The target is a four helix bundle protein from unclassified Elusimicrobiota: METIKELHIFRESENISDSIWKDVLNWDLFCRDTIGKELVNSIDSVNASIAESHSHRSRHGRMHYLYTARGLLFKTLVLVEKASRRELSLVPEVRSAVERLLPHINEYIAQAERAPD

The starting antibody Fv, numbered sequentially along each chain: VH: EVQLQESGPSLVKPSQTLSLTCSVTGDSITNGIWSWIRKFPGNKLEYMGYISSNDRTFYHPSLKSRISITRDTSKNQHYLQLSSVTTEDTATYYCANNKGSYWGEGTLVTVSA VL: DIVLTQSPATLSVTPGDSVSLSCRASQSVGARLHWYQQKSHESPRLLIKYASTRASGIPSRFSGSGSGTDFTLSINSVETEDFGMYFCQQQYDLPYTFGGGTKLEIK

Backbone model:
Amino acid sequence: METIKELHIFRESENISDSIWKDVLNWDLFCRDTIGKELVNSIDSVNASIAESHSHRSRHGRMHYLYTARGLLFKTLVLVEKASRRELSLVPEVRSAVERLLPHINEYIAQAERAPD
Amino acid sequence: EVQLQESGPSLVKPSQTLSLTCSVTGDSITNGIWSWIRKFPGNKLEYMGYISSNDRTFYHPSLKSRISITRDTSKNQHYLQLSSVTTEDTATYYCANNKGSYWGEGTLVTVSA
Amino acid sequence: DIVLTQSPATLSVTPGDSVSLSCRASQSVGARLHWYQQKSHESPRLLIKYASTRASGIPSRFSGSGSGTDFTLSINSVETEDFGMYFCQQQYDLPYTFGGGTKLEIK
Repeated sequence: METIKELHIFRESENISDSIWKDVLNWDLFCRDTIGKELVNSIDSVNASIAESHSHRSRHGRMHYLYTARGLLFKTLVLVEKASRRELSLVPEVRSAVERLLPHINEYIAQAERAPD
Repeated sequence: EVQLQESGPSLVKPSQTLSLTCSVTGDSITNGIWSWIRKFPGNKLEYMGYISSNDRTFYHPSLKSRISITRDTSKNQHYLQLSSVTTEDTATYYCANNKGSYWGEGTLVTVSA
Repeated sequence: DIVLTQSPATLSVTPGDSVSLSCRASQSVGARLHWYQQKSHESPRLLIKYASTRASGIPSRFSGSGSGTDFTLSINSVETEDFGMYFCQQQYDLPYTFGGGTKLEIK
């Protein structure tokens, strides 16, 4: 538990999710109920899946949730691009923050795959 | 129709603080991202920074120690402050929405002794 | 900072000519490249967003193309109202940056 709060990919995804939440709250109702809902759910699930992976003792359990987090991060990138093209306000650095998180998750996954069970 | 208008002094002395106001009509600044851009003599444009709907800011790294962007949603205005100005800060200053679809008319600010 | 290099610096043409203006980025910006027009004593006017999408109210004689590092603004049959400065801007990474501009002038 103390280790999860120190985990870099957990803090990065938490910061991204907090930023997206604040921006989506200012969107109109239709946008919040459609793309806003999907975007918030997707990034929150990245953060939550990283946390869930940390609770598992087996490599299989840890890897399941780490792969899930990575897949949800790709979904988040798509939704961020859609929001930009639909002129929905997100702070400009959100896309680059999501993009930077991807190699960090990939490195963590690689380390976890190599770790002794 | 969304309109933006810069206001403030056109002459500022070196070492003083340049202060500009962007007044927005036709839309609320509560939502969105609002930017300051300046154009130097010689047609060089510089993106200075933004303020967002949650008072989060970005400042160009070269200006970070001298720049402040703030807003007052009750007046529907946002503000630029640039401290310790030199003659190199002489430029036409624009406010705009971050998408670039609305720009103010621009205001020339000259920094001269 | 991502550097945008515009060429040519000046382009002299007769109304009715078709022209292409170039913008090259120092690294990939994907499609997050926008084009602005600025006439004397006016504010910048967004022409093309996301490399190829015309902004609202922009005449169809303006078009944009490219992705990554090489981008082109094309003007088919230049009109007298088109003379002025043209700037590209990237919004891929902060700080956002502009090109040095291309001046379109009457021959």

All structures and binding outcomes here are computed predictions, and none has been measured.

## Heavy-chain N31Y + light-chain K49Y

The first mutant, heavy-chain N31Y + light-chain K49Y, ranks far lower than the starting sequence. Heavy-chain Asn31 only grazes target Asn26, but Lys49, in the light-chain framework, forms a salt bridge with target Glu87. Tyrosine cannot replace that charge, a plausible cost, though the mutant has no reliable pose to confirm it.

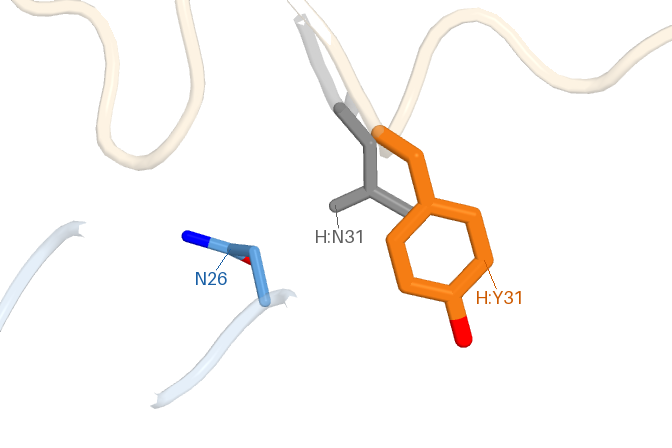
Heavy-chain N31Y beside target Asn26, with the old side chain gray, the new one orange and the target blue. Each close-up shows one of several predicted models, with close polar atoms joined by dashes; the text goes by what most predictions agree on, which may be fewer bonds.

## Heavy-chain K99T + light-chain D93E

Heavy-chain K99T + light-chain D93E ranks about level with the parent sequence, which is retained. In CDR-H3, threonine rests against target Glu87 as lysine did. In CDR-L3, the longer glutamate loses aspartate's salt bridge to target Arg95, at no evident net cost in this pairing.

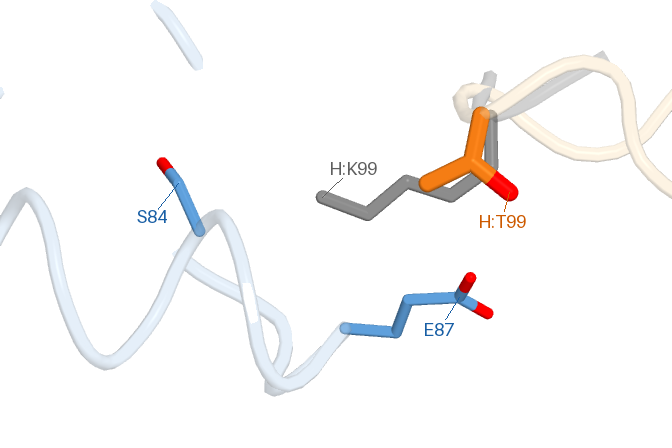
Heavy-chain K99T with target Ser84 and Glu87.

## Heavy-chain N98S + light-chain R32L

Combining heavy-chain N98S + light-chain R32L sends the design far lower. Heavy-chain Asn98 hardly reaches target Pro92, whereas light-chain Arg32 makes a salt bridge to target Glu81 and a hydrogen bond to target Ser84. Leucine can make neither, so it is the likelier cause, although the mutant's placement is uncertain.

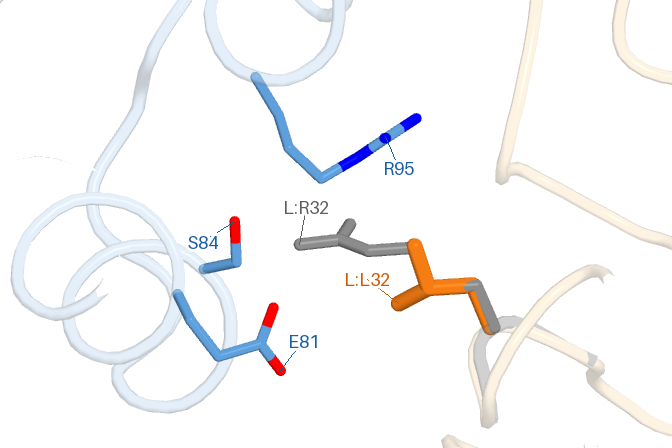
Light-chain R32L, overlaid on the parent pose, with target Glu81, Ser84 and Arg95.

## Heavy-chain N54K + light-chain Y50L

With heavy-chain N54K + light-chain Y50L, the Fv ranks far lower and cannot be placed reliably. In the parent sequence, heavy-chain Asn54 hydrogen-bonds to the backbone of target Lys22, and light-chain Tyr50 lies against target Arg85. The new lysine may repel Lys22, while leucine lacks the flat ring that suits an arginine.

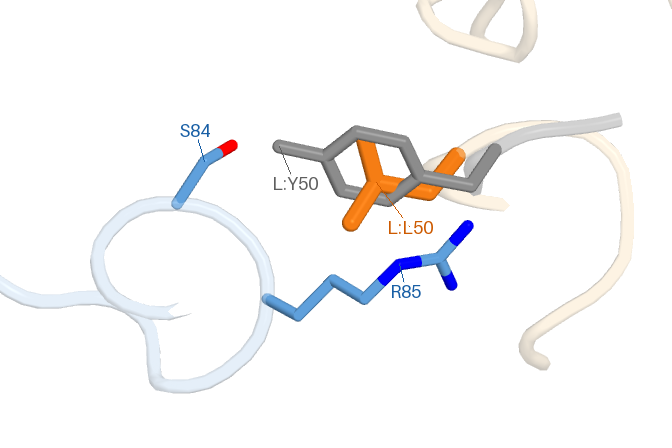
Light-chain Y50L near target Ser84 and Arg85.

## Heavy-chain I33M + light-chain Y92L

Heavy-chain I33M + light-chain Y92L ranks much lower, with no dependable pose. Light-chain Tyr92 normally leans on target Arg95, hydrogen-bonds to it through the backbone, and also bonds to target Glu99. Leucine removes its ring and hydroxyl. Flexible methionine may also fit target Pro92 less snugly than heavy-chain Ile33 does.

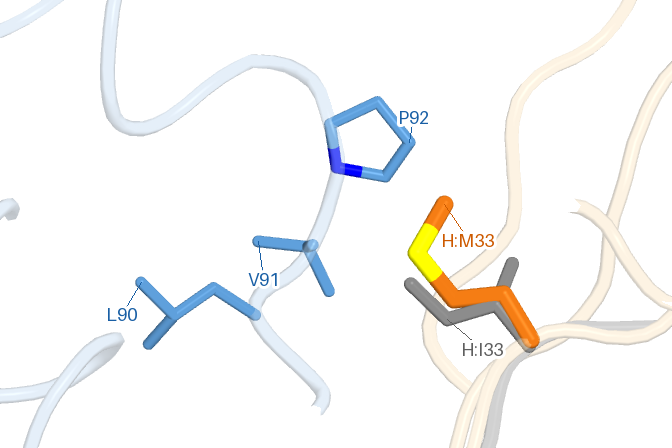
Heavy-chain I33M, overlaid on the parent pose, with target Leu90, Val91 and Pro92.

## Heavy-chain Y50F + light-chain L94E

The mutant heavy-chain Y50F + light-chain L94E lands far lower, and its docking is unclear. Phenylalanine lacks the hydroxyl with which heavy-chain Tyr50 bonds to target Glu93. Light-chain Leu94 covers target Pro92 and Glu93, so glutamate there would bring two acids together. Either could explain the drop.

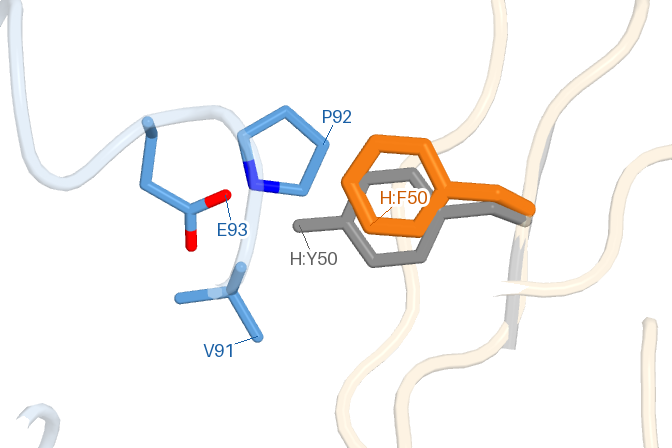
Heavy-chain Y50F, overlaid on the parent pose, with target Val91, Pro92 and Glu93.

## Heavy-chain R56Y + light-chain Y96L

Heavy-chain R56Y + light-chain Y96L also ranks far lower. Heavy-chain Arg56 hydrogen-bonds to target Ser19 and lies along target Val91, while light-chain Tyr96 sits on target Pro92. Aromatic rings pair well with proline, which may count against leucine, but both contacts change at once and no trustworthy pose emerges.

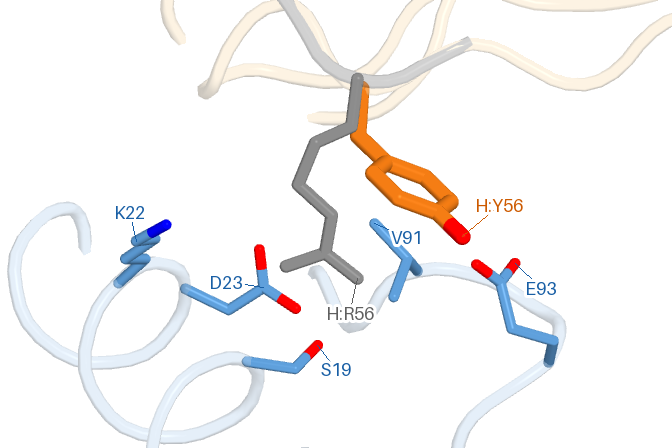
Heavy-chain R56Y, overlaid on the parent pose, with target residues including Ser19, Asp23 and Val91.

## Light-chain D93G + Y96F

Light-chain D93G + Y96F, both in CDR-L3, ranks lower and leaves the binding geometry uncertain. Glycine removes the acid that pairs with target Arg95 and may loosen the loop. Phenylalanine keeps a ring for target Pro92, making it chemically the milder mutation.

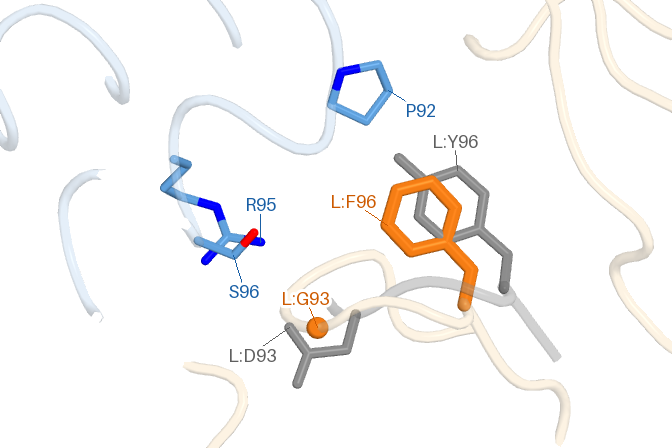
Light-chain D93G + Y96F with target Pro92, Arg95 and Ser96.

## Heavy-chain N98T + light-chain Y96H

For heavy-chain N98T + light-chain Y96H, the rank is far lower and the pose unresolved. Both original residues face target Pro92, heavy-chain Asn98 marginally and light-chain Tyr96 closely. Histidine's smaller, more polar ring may cover the proline poorly, though branched threonine could also disturb CDR-H3.

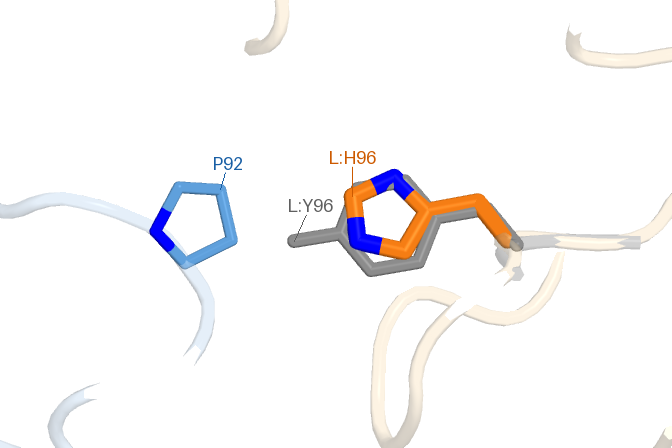
Light-chain Y96H, overlaid on the parent pose, with target Pro92.

## Heavy-chain N31R + N54S

Heavy-chain N31R + N54S ranks higher and becomes the parent sequence. Neither new side chain does much directly: Arg31 skims target Asn26, and Ser54 gives up asparagine's bond to the target Lys22 backbone.

The gains appear elsewhere. Heavy-chain Ile33 and Ser53 now press against target Ser89 and Asn26, respectively, and heavy-chain Lys99 hydrogen-bonds to the backbone of target Glu87. The loops may simply settle better.

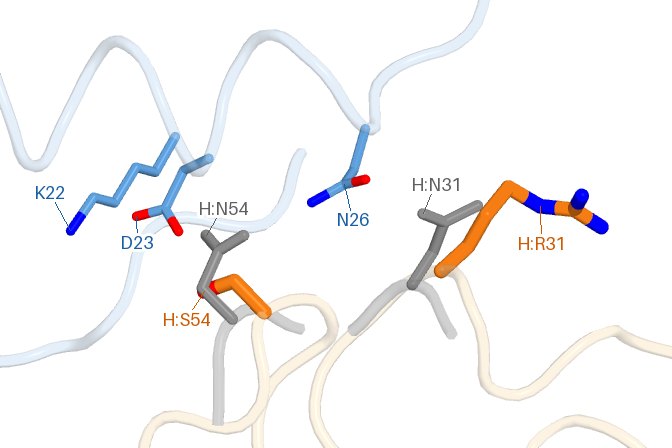
Heavy-chain N31R + N54S with target Lys22, Asp23 and Asn26.

## Light-chain A31E + Y96F

Adding light-chain A31E + Y96F moves the design higher, and both mutations carry forward. In CDR-L1, Ala31 scarcely reaches target Arg85, but Glu31 forms a salt bridge with it. Light-chain Phe96 still covers target Pro92, suggesting the hydroxyl is dispensable, while heavy-chain Lys99 loses its bond to the target Glu87 backbone. The new charge pair is a plausible source of the gain, though it is not tested alone.

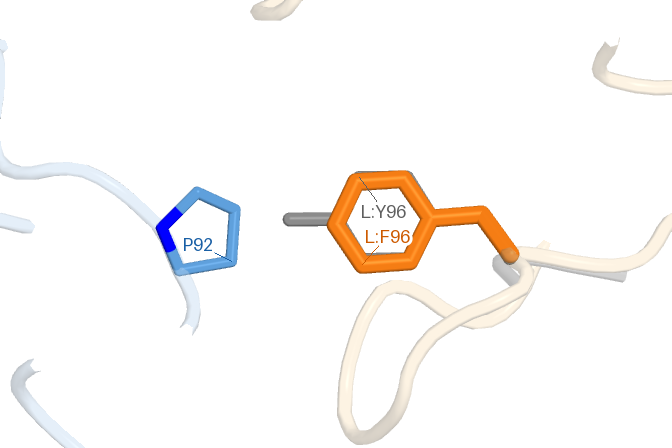
Light-chain Y96F beside target Pro92.

## Heavy-chain R56T + light-chain Y92E

Heavy-chain R56T + light-chain Y92E ranks far lower than the new parent sequence, without a credible pose. Heavy-chain Arg56 by now forms a salt bridge with target Asp23 as well as contacting Ser19 and Val91, a span probably beyond threonine. Glutamate at light-chain position 92 might attract target Arg95, but it sacrifices the ring and could repel target Glu99.

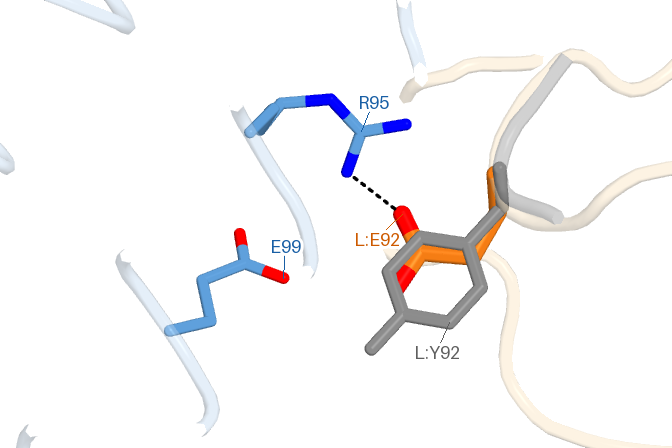
Light-chain Y92E with target Arg95 and Glu99.

## Heavy-chain R31N + light-chain D93E

Heavy-chain R31N + light-chain D93E, which restores the original CDR-H1 asparagine, ranks lower. The reversion drops a faint contact with target Asp28, and light-chain Glu93 again fails to bridge to target Arg95. Since D93E is tolerated alongside heavy-chain K99T, heavy-chain Arg31 may matter more than its contacts suggest, but the differing backgrounds leave this open.

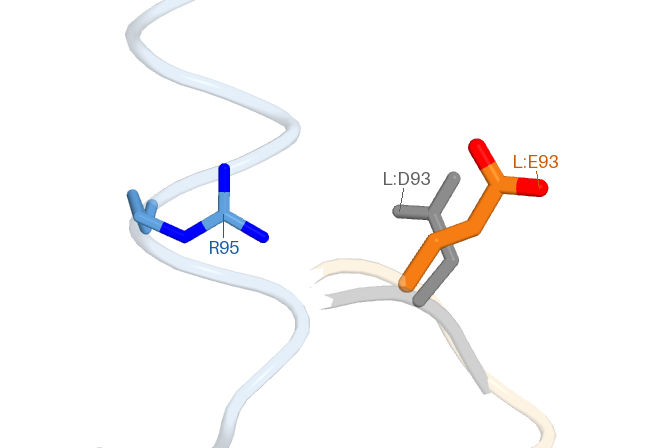
Light-chain D93E beside target Arg95.

## Heavy-chain S53L + S54H

In CDR-H2, heavy-chain S53L + S54H ranks much lower. Heavy-chain Ser53 nestles against target Asn26 and hydrogen-bonds to it, while its neighbor Ser54 only brushes the target. Leucine cannot keep that side-chain bond, and two bulkier residues may crowd the site, though the mutant's pose is too uncertain to tell.

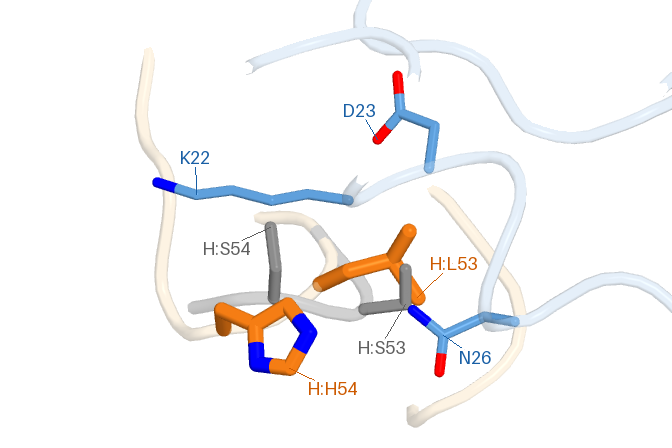
Heavy-chain S53L + S54H with target Lys22, Asp23 and Asn26.

## Heavy-chain G32R + S101K

The mutant heavy-chain G32R + S101K ranks higher and takes over as the parent sequence. The new Arg32 and Lys101 make only glancing contact with target Ser89 and Glu87, respectively. Heavy-chain Lys99 trades its packing against target Glu87 for a hydrogen bond to target Ser84. Extra positive charge near that glutamate may help, but the contacts do not clearly explain the gain.

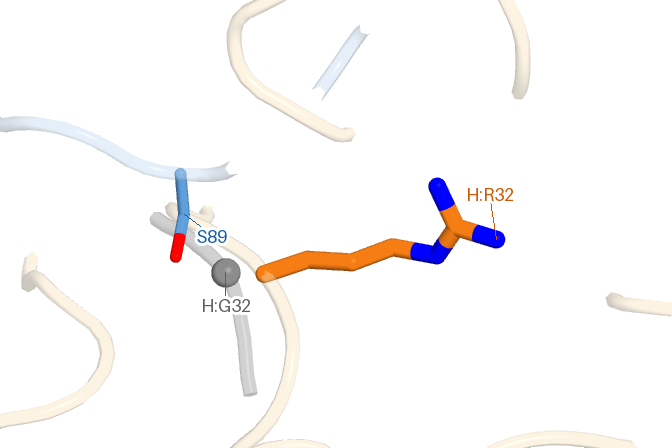
Heavy-chain G32R beside target Ser89.

## Light-chain R32K + Y92V

Light-chain R32K + Y92V falls far lower. Lysine keeps the salt bridge to target Glu81 but loses the hydrogen bond to target Ser84, and valine gives up tyrosine's contacts with target Arg95 and Glu99. Neighbors suffer too: light-chain Tyr50 loses a bond to the target Ser84 backbone, and light-chain Asp93 its bridge to target Arg95. These residues appear to work as a network.

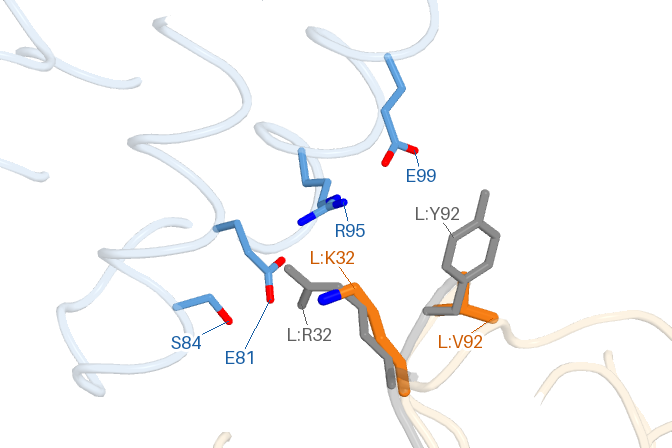
Light-chain R32K + Y92V with target Glu81, Ser84, Arg95 and Glu99.

## Heavy-chain S53R + light-chain R32T

Pairing heavy-chain S53R + light-chain R32T gives a far lower rank and no settled pose. Arginine may be too large for serine's place against target Asn26. Threonine, like leucine earlier, lacks the length and charge to pair with target Glu81.

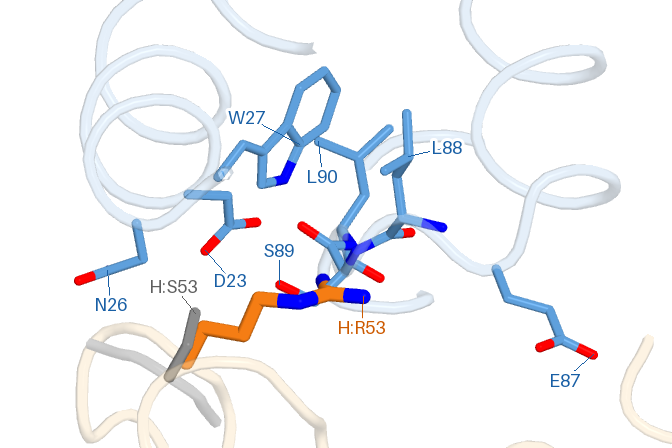
Heavy-chain S53R, overlaid on the parent pose, with target residues including Asp23, Asn26 and Ser89.

## Heavy-chain S53D + F58Y

Heavy-chain S53D + F58Y ranks far lower, with its placement in doubt. Aspartate, like leucine and arginine, is larger than serine and may disrupt the fit against target Asn26. Heavy-chain Phe58 only just meets target Glu93, but a cost from the added hydroxyl cannot be excluded.

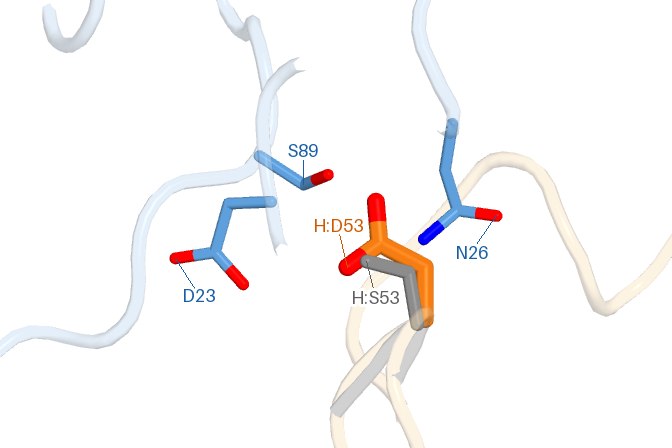
Heavy-chain S53D, overlaid on the parent pose, with target Asp23, Asn26 and Ser89.

## The final design

The best design overall is: VH: EVQLQESGPSLVKPSQTLSLTCSVTGDSITRRIWSWIRKFPGNKLEYMGYISSSDRTFYHPSLKSRISITRDTSKNQHYLQLSSVTTEDTATYYCANNKGKYWGEGTLVTVSA VL: DIVLTQSPATLSVTPGDSVSLSCRASQSVGERLHWYQQKSHESPRLLIKYASTRASGIPSRFSGSGSGTDFTLSINSVETEDFGMYFCQQQYDLPFTFGGGTKLEIK

It carries heavy-chain N31R + G32R + N54S + S101K and light-chain A31E + Y96F. It ranks far higher than the start and has a confidently predicted interface.

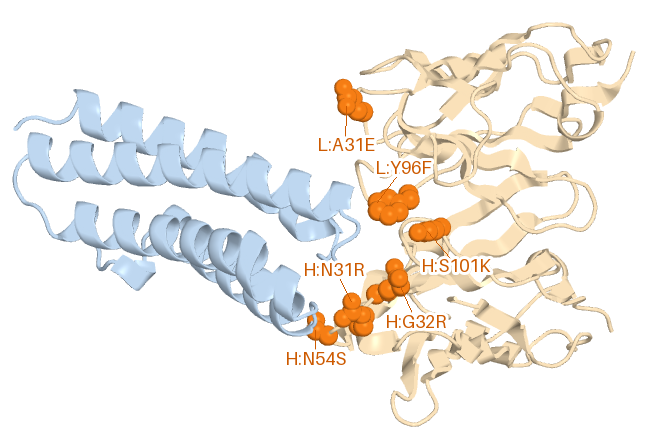
The final complex, with the target pale blue, the binder pale orange and mutated side chains as orange spheres.

## What the predictions favor

The predictions favor hydrophobic cover over target Val91 and Pro92, supplied by heavy-chain Ile33 and Tyr50 and light-chain Leu94 and Phe96, where tyrosine also serves. Around this patch they favor matched charges: light-chain Glu31, Arg32, Lys49 and Asp93 pair with target Arg85, Glu81, Glu87 and Arg95, respectively. Light-chain Tyr50 and Tyr92 add rings against those target arginines, along with hydrogen bonds.

On the heavy chain, the preference is for small Ser53 at target Asn26 and long Arg56 reaching target Ser19, with basic residues welcome at peripheral positions 31, 32 and 101.

Because mutations come in pairs, individual effects remain inferences. Still, the predictions argue against enlarging heavy-chain Ser53, replacing heavy-chain Arg56 or light-chain Arg32 and Tyr92, and placing acids beside target Glu93 or Glu99. They favor keeping the central chemistry intact while adding suitable charges where side chains barely reach the target.